# Mutating a nanobody against photoactive yellow protein

Our target was photoactive yellow protein from Acidithiobacillaceae.

Target sequence: MLANTFVADAILNNPDQINAQMADRQSFGIIALDSHAQVKIFNAAEARLSGLSVTEVLGRNFFTEVAPCTASRLFRGRFRQGIKEGSLDTHFYYTFTYRIRPISAHVHMFYDMRKSPLFFIFIDRIIQLYEDLG

Starting nanobody, numbered sequentially along the chain: QVQLVESGGGLVQAGGSLRLSCAASGRISSTGRMGWFRQAPGKEREFVAVVALLFGTTDYAHSVKGRFTISRDNAKNTVYLQMNSLKPEDTAVYYCAVHQVSRTGSVQTYWGQGTQVTVSS

Backbone model:
């Protein structure tokens, strides 16, 4: 079990300072959604790992147009509840099915309506072991 | 591009009430936030209350929960801060703020000029 998440406290304590340029300097994925779930930030690390183009995803609805595999109680449900409550700070593992091969990731969701209008999804991809040829 | 005008400040005795208003002009995103901050002499500006414009979700600083209520006028770009059970420690300049996201994904913050609230013992 990880003792801490992969996202530094300095980032979490200053969510109003997270913009596209800062996000592109990080080695992990950063997605920022507005309260309508429209993508406002989709950093270079996430584009590389997901295989999706930043220009194709910005402005689109994340759950219905970009990543339908996240339209689940575990992922979208946490987003909806966090927006409703005005805060969320949680992390969990999730398997993404963008491509033929599933990709498991450590996901950190963060939202603090006091500091930013944006809901942040931080993603650290885990190498997916191939094991089904037995 | 967004201008904010606060009103309703003044002098009040401890235990009394005041209602602050903040009228916003310019375009405010439906996914934005409007809120109140305050700054007492010699102290840092601190968060007081916020309302998310899309769903009306509110949050408050611990020191004011149960005494202050933020609300909005659905017909206008106006938010209010109802301040009840005022204490001398609530004495400060109160600032209205808007937080919203630009077309390029950066957070924009707009501030009013502030309104003085003074609570006498």
């Amino acid at each position: 079990m990880l003792a801490n998440t992969f996202v530094a406290d300095a980032i979490l304590n200053n969510p109003d300072q997270i913009n596209a340029q800062m996000a592109d300097r990080q080695s992990f994925g950063i997605i920022a959604l507005d309260s309508h779930a429209q993508v406002k930030i989709f950093n270079a690390a996430e584009a590389r790992l997901s295989g999706l183009s930043v220009t194709e995803v910005l402005g689109r609805n994340f759950f219905t147009e970009v990543a339908p595999c996240t339209a689940s109680r575990l992922f979208r449900g946490r987003f909806r509840q966090g927006i409703k409550e005005g805060s969320l700070d949680t992390h969990f593992y999730y398997t993404f099915t963008y491509r033929i091969r599933p990709i498991s990731a450590h996901v950190h969701m963060f939202y603090d309506m006091r500091k930013s209008p944006l809901f942040f999804i931080f993603i650290d991809r885990i190498i997916q072991l191939y094991e089904d040829l037995g | 591009q967004v201008q904010l005008v606060e009103s309703g400040g003044g002098l009040v005795q401890a235990g009394g009430s005041l209602r602050l208003s903040c009228a916003a002009s310019g375009r405010i995103s439906s996914t934005g936030r409007m809120g109140w901050f305050r700054q007492a002499p010699g102290k840092e500006r601190e968060f007081v209350a916020v309302v998310a414009l899309l769903f009306g979700t509110t949050d408050y600083a611990h020191s004011v929960k149960g005494r202050f209520t933020i609300s909005r006028d659905n017909a206008k770009n106006t938010v209010y801060l109802q301040m009840n059970s005022l204490k001398p420690e609530d004495t400060a300049v109160y600032y209205c703020a808007v937080h919203q996201v630009s077309r390029t994904g950066s957070v924009q913050t707009y501030w009013g000029q502030g309104t003085q609230v003074t609570v006498s013992s």

Every structure and outcome here was computed, and none was measured.

## 1. V101T

We began in CDR3 with V101T, which scored below the parent sequence. Valine had rested against the target's K40, P117 and L118, while threonine kept only L118. The two are similar in shape, so a hydroxyl probably suited this largely nonpolar patch less than a methyl.

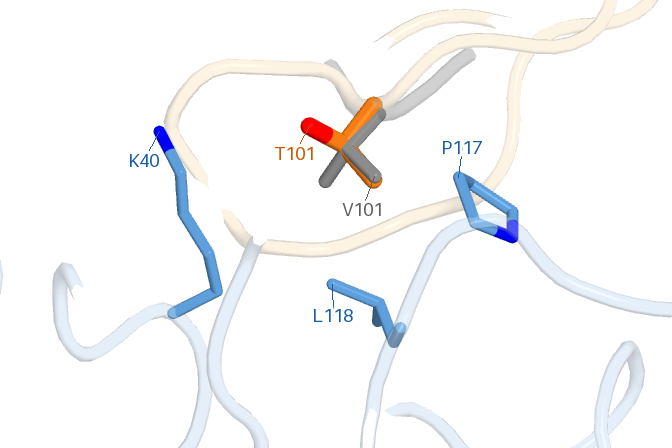
V101T beside target K40, P117 and L118, with the old side chain gray, the new one orange and target residues blue. In every panel, a dashed line is a polar contact in that particular model; the description keeps to bonds found in a majority of the models.

## 2. T31Q

T31Q, in CDR1, was predicted to be strongly deleterious. Threonine had sat against the target's D34, S35 and H36, where a strand becomes a loop. Glutamine gave no reliable model of the complex, perhaps because it was too long.

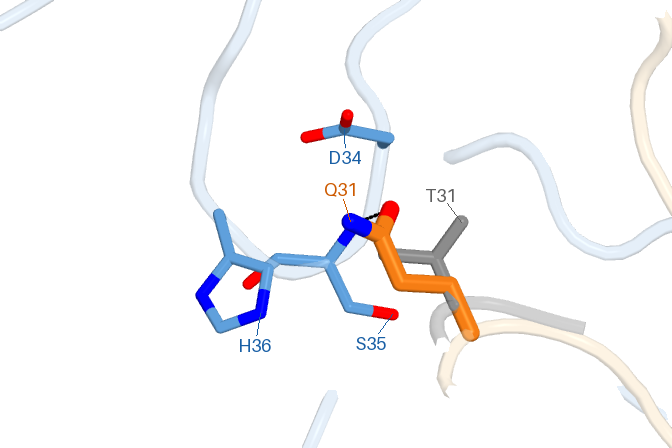
T31Q with target D34, S35 and H36.

## 3. D59K

The CDR2 charge reversal D59K was predicted to be neutral, so the parent sequence stayed. Aspartate had touched target M113 and formed a salt bridge with R114. Lysine still touched both, reached G86 and hydrogen-bonded to the backbone of E85. Elsewhere, binder Y60 lost its backbone hydrogen bond to R114, and binder R33 its packing on target Y111. Gains and losses apparently balanced.

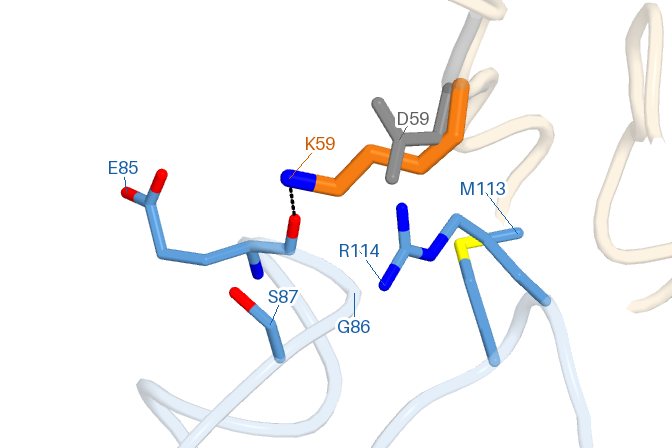
D59K with target E85, G86, M113 and R114.

## 4. A52W

A52W, also in CDR2, scored far below the parent sequence. Alanine had only grazed target M113, and tryptophan left the binder without a trustworthy placement. Light contact need not mean room for an indole ring.

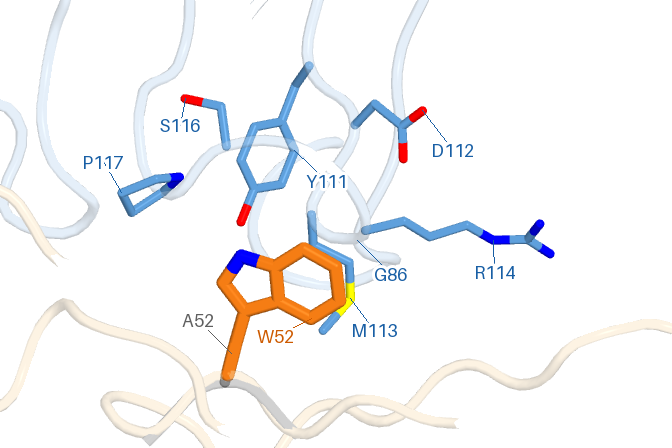
A52W overlaid on the parent pose, near target Y111 and M113.

## 5. V101Y

Back in CDR3, V101Y was predicted to be highly deleterious. Valine's fit against target K40, P117 and L118 gave way to an uncertain complex. Tyrosine may have been too large or, like threonine, too polar at its tip.

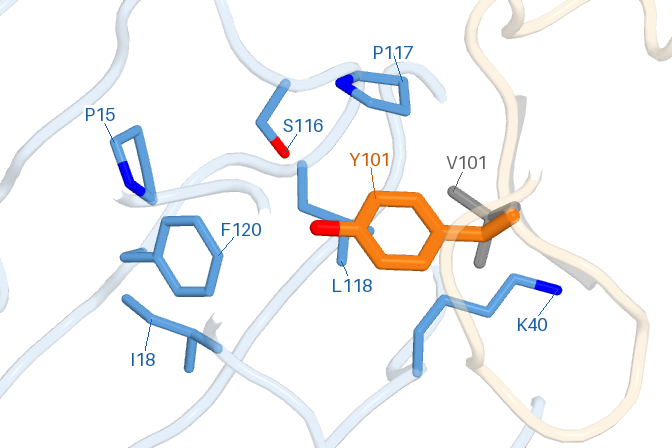
V101Y overlaid on the parent pose, near target K40, P117 and L118.

## 6. V107R

Further along CDR3, V107R scored far below the parent sequence. Valine had lain against target P117, and arginine yielded no dependable pose. A long, charged chain was plausibly a poor partner for the nonpolar proline ring.

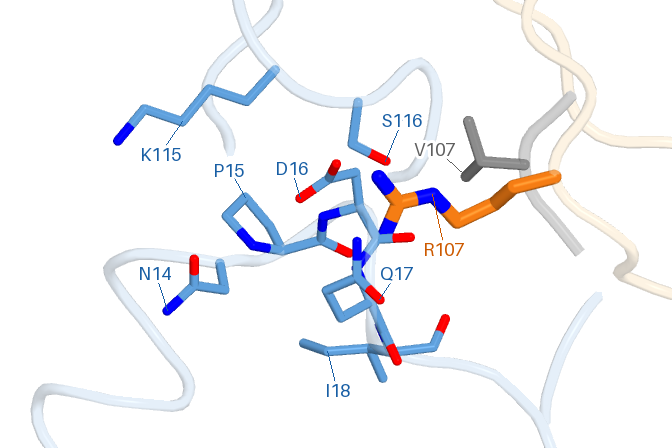
V107R overlaid on the parent pose, near target D16, I18 and K115.

## 7. R33W

For R33W in CDR1, the prediction was strongly deleterious. Arginine had contacted target Y111, M113 and P117, hydrogen-bonding to Y111 and the P117 backbone. With tryptophan, the binder could not be placed reliably. A rigid ring may have been unable to fit where a flexible chain had.

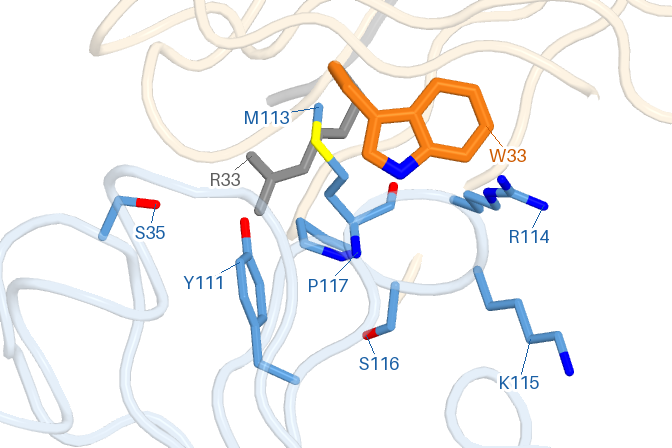
R33W overlaid on the parent pose, near target Y111, M113 and P117.

## 8. D59E

The conservative CDR2 mutation D59E scored far below the parent sequence. Glutamate kept the charge that had paired with target R114, yet no credible pose emerged. Since the longer lysine had been tolerated, neither length nor the known contacts explained this.

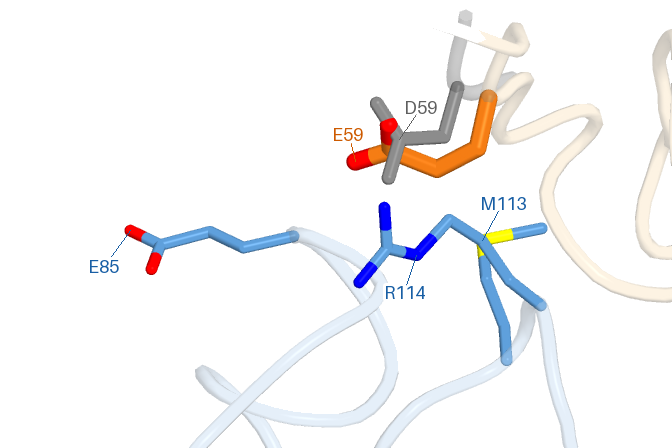
D59E with target E85, M113 and R114.

## 9. V50A

Trimming CDR2 with V50A was predicted to be severely deleterious. Valine had pressed against target M113, and alanine left the complex unresolved. Removing its methyl branches probably took away hydrophobic support for that methionine.

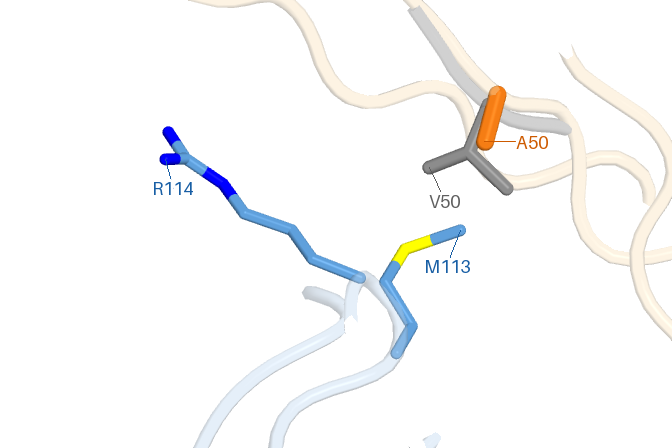
V50A overlaid on the parent pose, near target M113 and R114.

## 10. V101K

V101K, in CDR3, scored far below the parent sequence. Replacing valine's contact with target K40, P117 and L118 produced no convincing pose. Repulsion from K40 may have contributed, but all three replacements here had brought a polar group to a seemingly hydrophobic site.

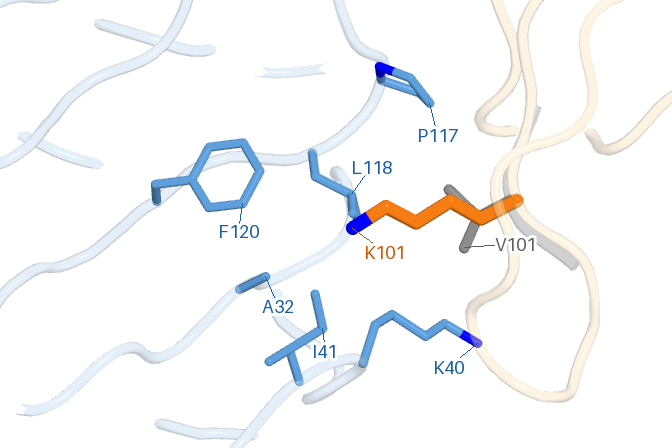
V101K overlaid on the parent pose, near target K40, P117 and L118.

## 11. T31W

T31W, in CDR1, was predicted to be highly deleterious. Like glutamine, tryptophan gave no reliable arrangement where threonine had met target D34, S35 and H36. Two chemically different, larger residues faring alike suggested limited space.

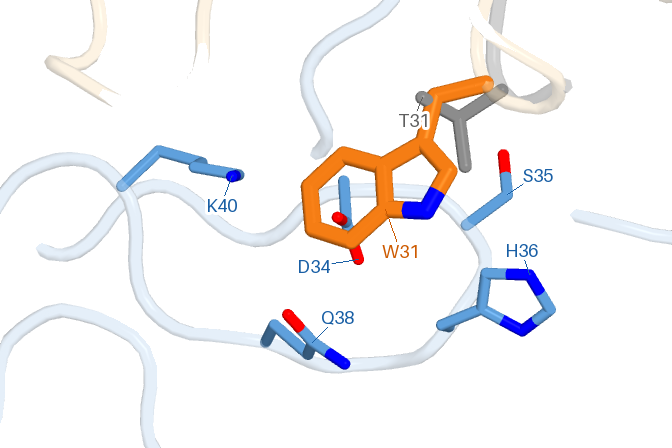
T31W overlaid on the parent pose, near target D34, S35 and H36.

## 12. D59W

With D59W in CDR2, the variant scored far below the parent sequence. Tryptophan removed the carboxylate facing target R114, and the pose became uncertain. Lysine had done without that group, so the ring's bulk was a likelier cause, though it could not account for glutamate.

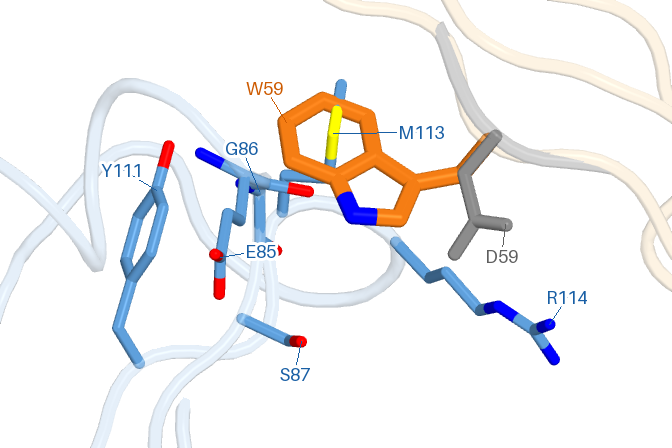
D59W overlaid on the parent pose, near target E85, M113 and R114.

## 13. T57V

T57V, in CDR2, scored about level with the parent sequence and was not kept. Threonine had hydrogen-bonded to the backbone of K84, in a target helix, and touched E85 and M113. Valine instead leaned on K84 and M113, while binder R33 stopped packing on target Y111. Nonpolar contact may have compensated for the missing hydrogen bond.

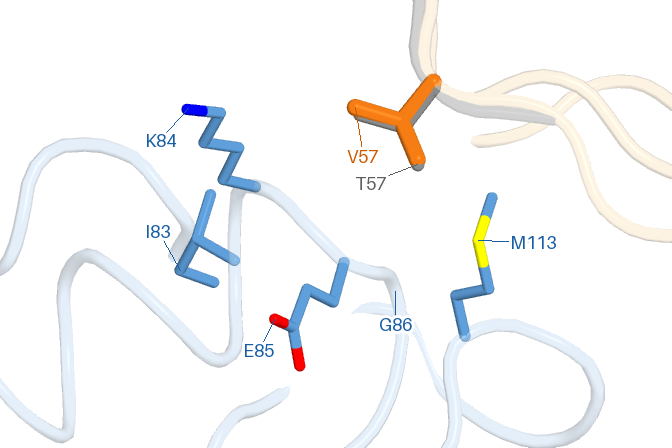
T57V with target K84, E85 and M113.

## 14. H99L

H99L, in CDR3, scored far above the parent sequence and was carried forward. Histidine had only brushed the target's loop residues R114, K115 and P117. Leucine settled against K115, although binder R33 lost its packing on target Y111. Lysine has a long hydrocarbon stem beneath its charge, which plausibly suited leucine better than a polar imidazole.

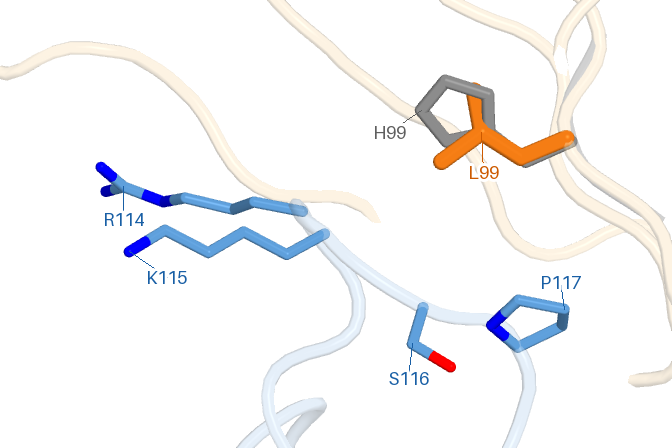
H99L with target R114, K115 and P117.

## 15. A52I

On the new parent sequence, A52I in CDR2 was predicted to be strongly deleterious. Alanine had scarcely reached target M113, yet isoleucine, like tryptophan, gave no dependable complex. This position seemed to have little room to spare.

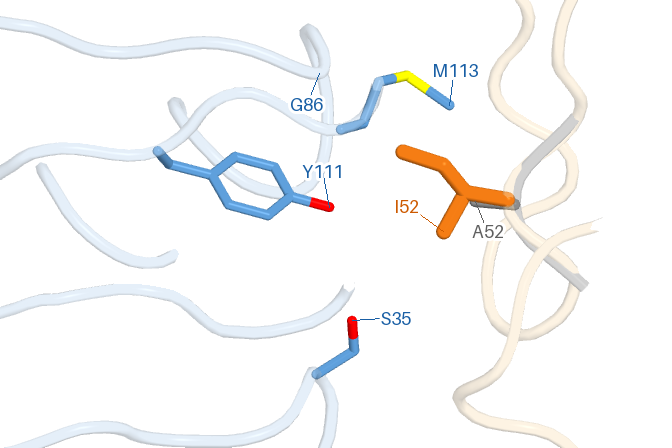
A52I overlaid on the parent pose, near target Y111 and M113.

## 16. D59G

D59G, in CDR2, scored below the parent sequence. Glycine gave up the salt bridge and made only faint contact with target M113 and R114. Binder S30 gained a hydrogen bond to target H36, but binder Y60 lost its bond to R114, and binder V107 lost contact with target D16. Unlike lysine, glycine had no side chain to offer in exchange, which may explain the drop.

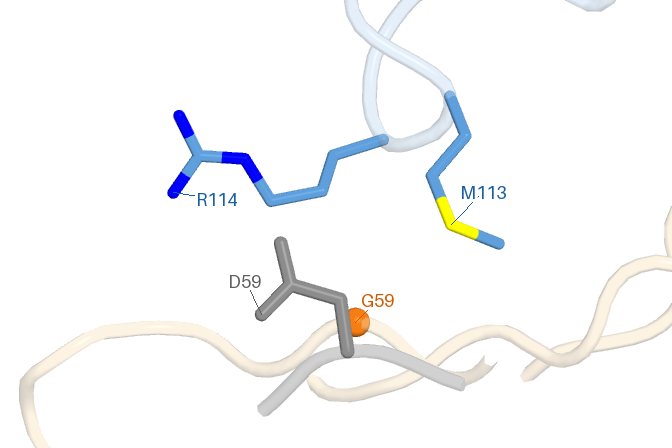
D59G with target M113 and R114.

## 17. R33N

R33N, in CDR1, was predicted to be beneficial and was retained. Arginine had hydrogen-bonded to target Y111 and touched M113 and P117. Asparagine kept the P117 contact and hydrogen-bonded to the M113 backbone instead, while binder T57 gained a bond to the backbone of target I83. In contrast to tryptophan, a compact polar side chain may have let the binder sit more snugly.

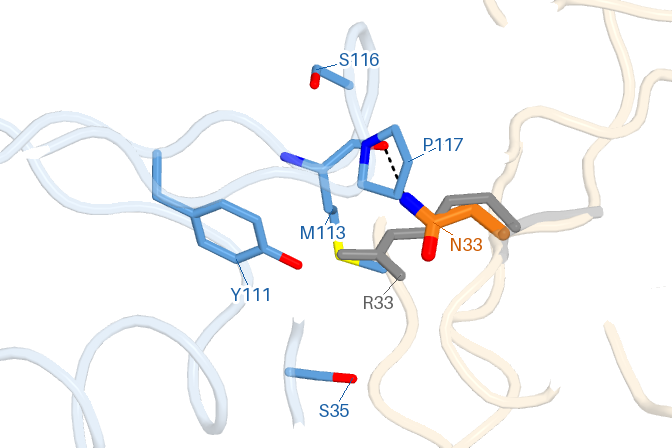
R33N with target Y111, M113 and P117.

## What this target wants from a binder

The best design combined H99L and R33N. It scored far above the starting nanobody, and its interface was predicted with confidence.

Final sequence: QVQLVESGGGLVQAGGSLRLSCAASGRISSTGNMGWFRQAPGKEREFVAVVALLFGTTDYAHSVKGRFTISRDNAKNTVYLQMNSLKPEDTAVYYCAVLQVSRTGSVQTYWGQGTQVTVSS

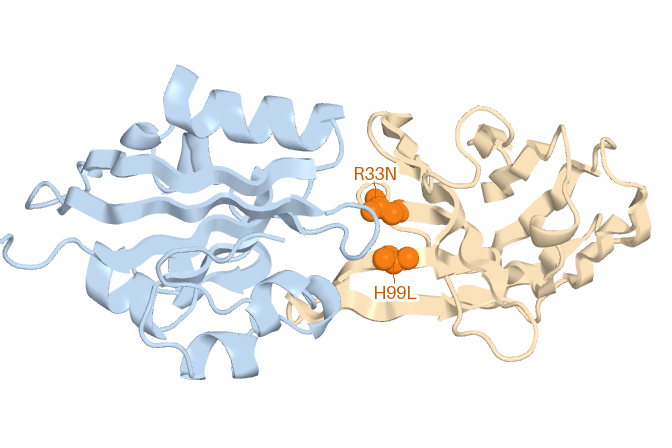
The final complex, with the target pale blue, the binder pale orange and the mutated side chains as orange spheres.

So what did the predictions favor? Much of the interface centered on the target's loop from M113 to P117, met by modestly sized hydrophobic residues on the binder: V50 against M113, L99 against K115, V107 against P117, and V101 against P117 and nearby K40 and L118. Among the binder's polar residues, the short N33 bonded to the M113 backbone, and D59 paired with R114. Lysine could replace that aspartate, whereas glutamate, tryptophan and glycine could not.

On the flanks, the compact binder T31 met target D34 and H36, and binder position 57 accepted threonine or valine beside the helix at K84. Binder F47, L54, F55 and Y60 also touched the target but were never varied.

The predictions argued against enlarging binder T31 or A52, shrinking V50, placing tryptophan at 33, or adding polar groups at 101 or arginine at 107. They favored close nonpolar contact and a short hydrogen-bonding side chain along the target's loop, with little tolerance for extra bulk.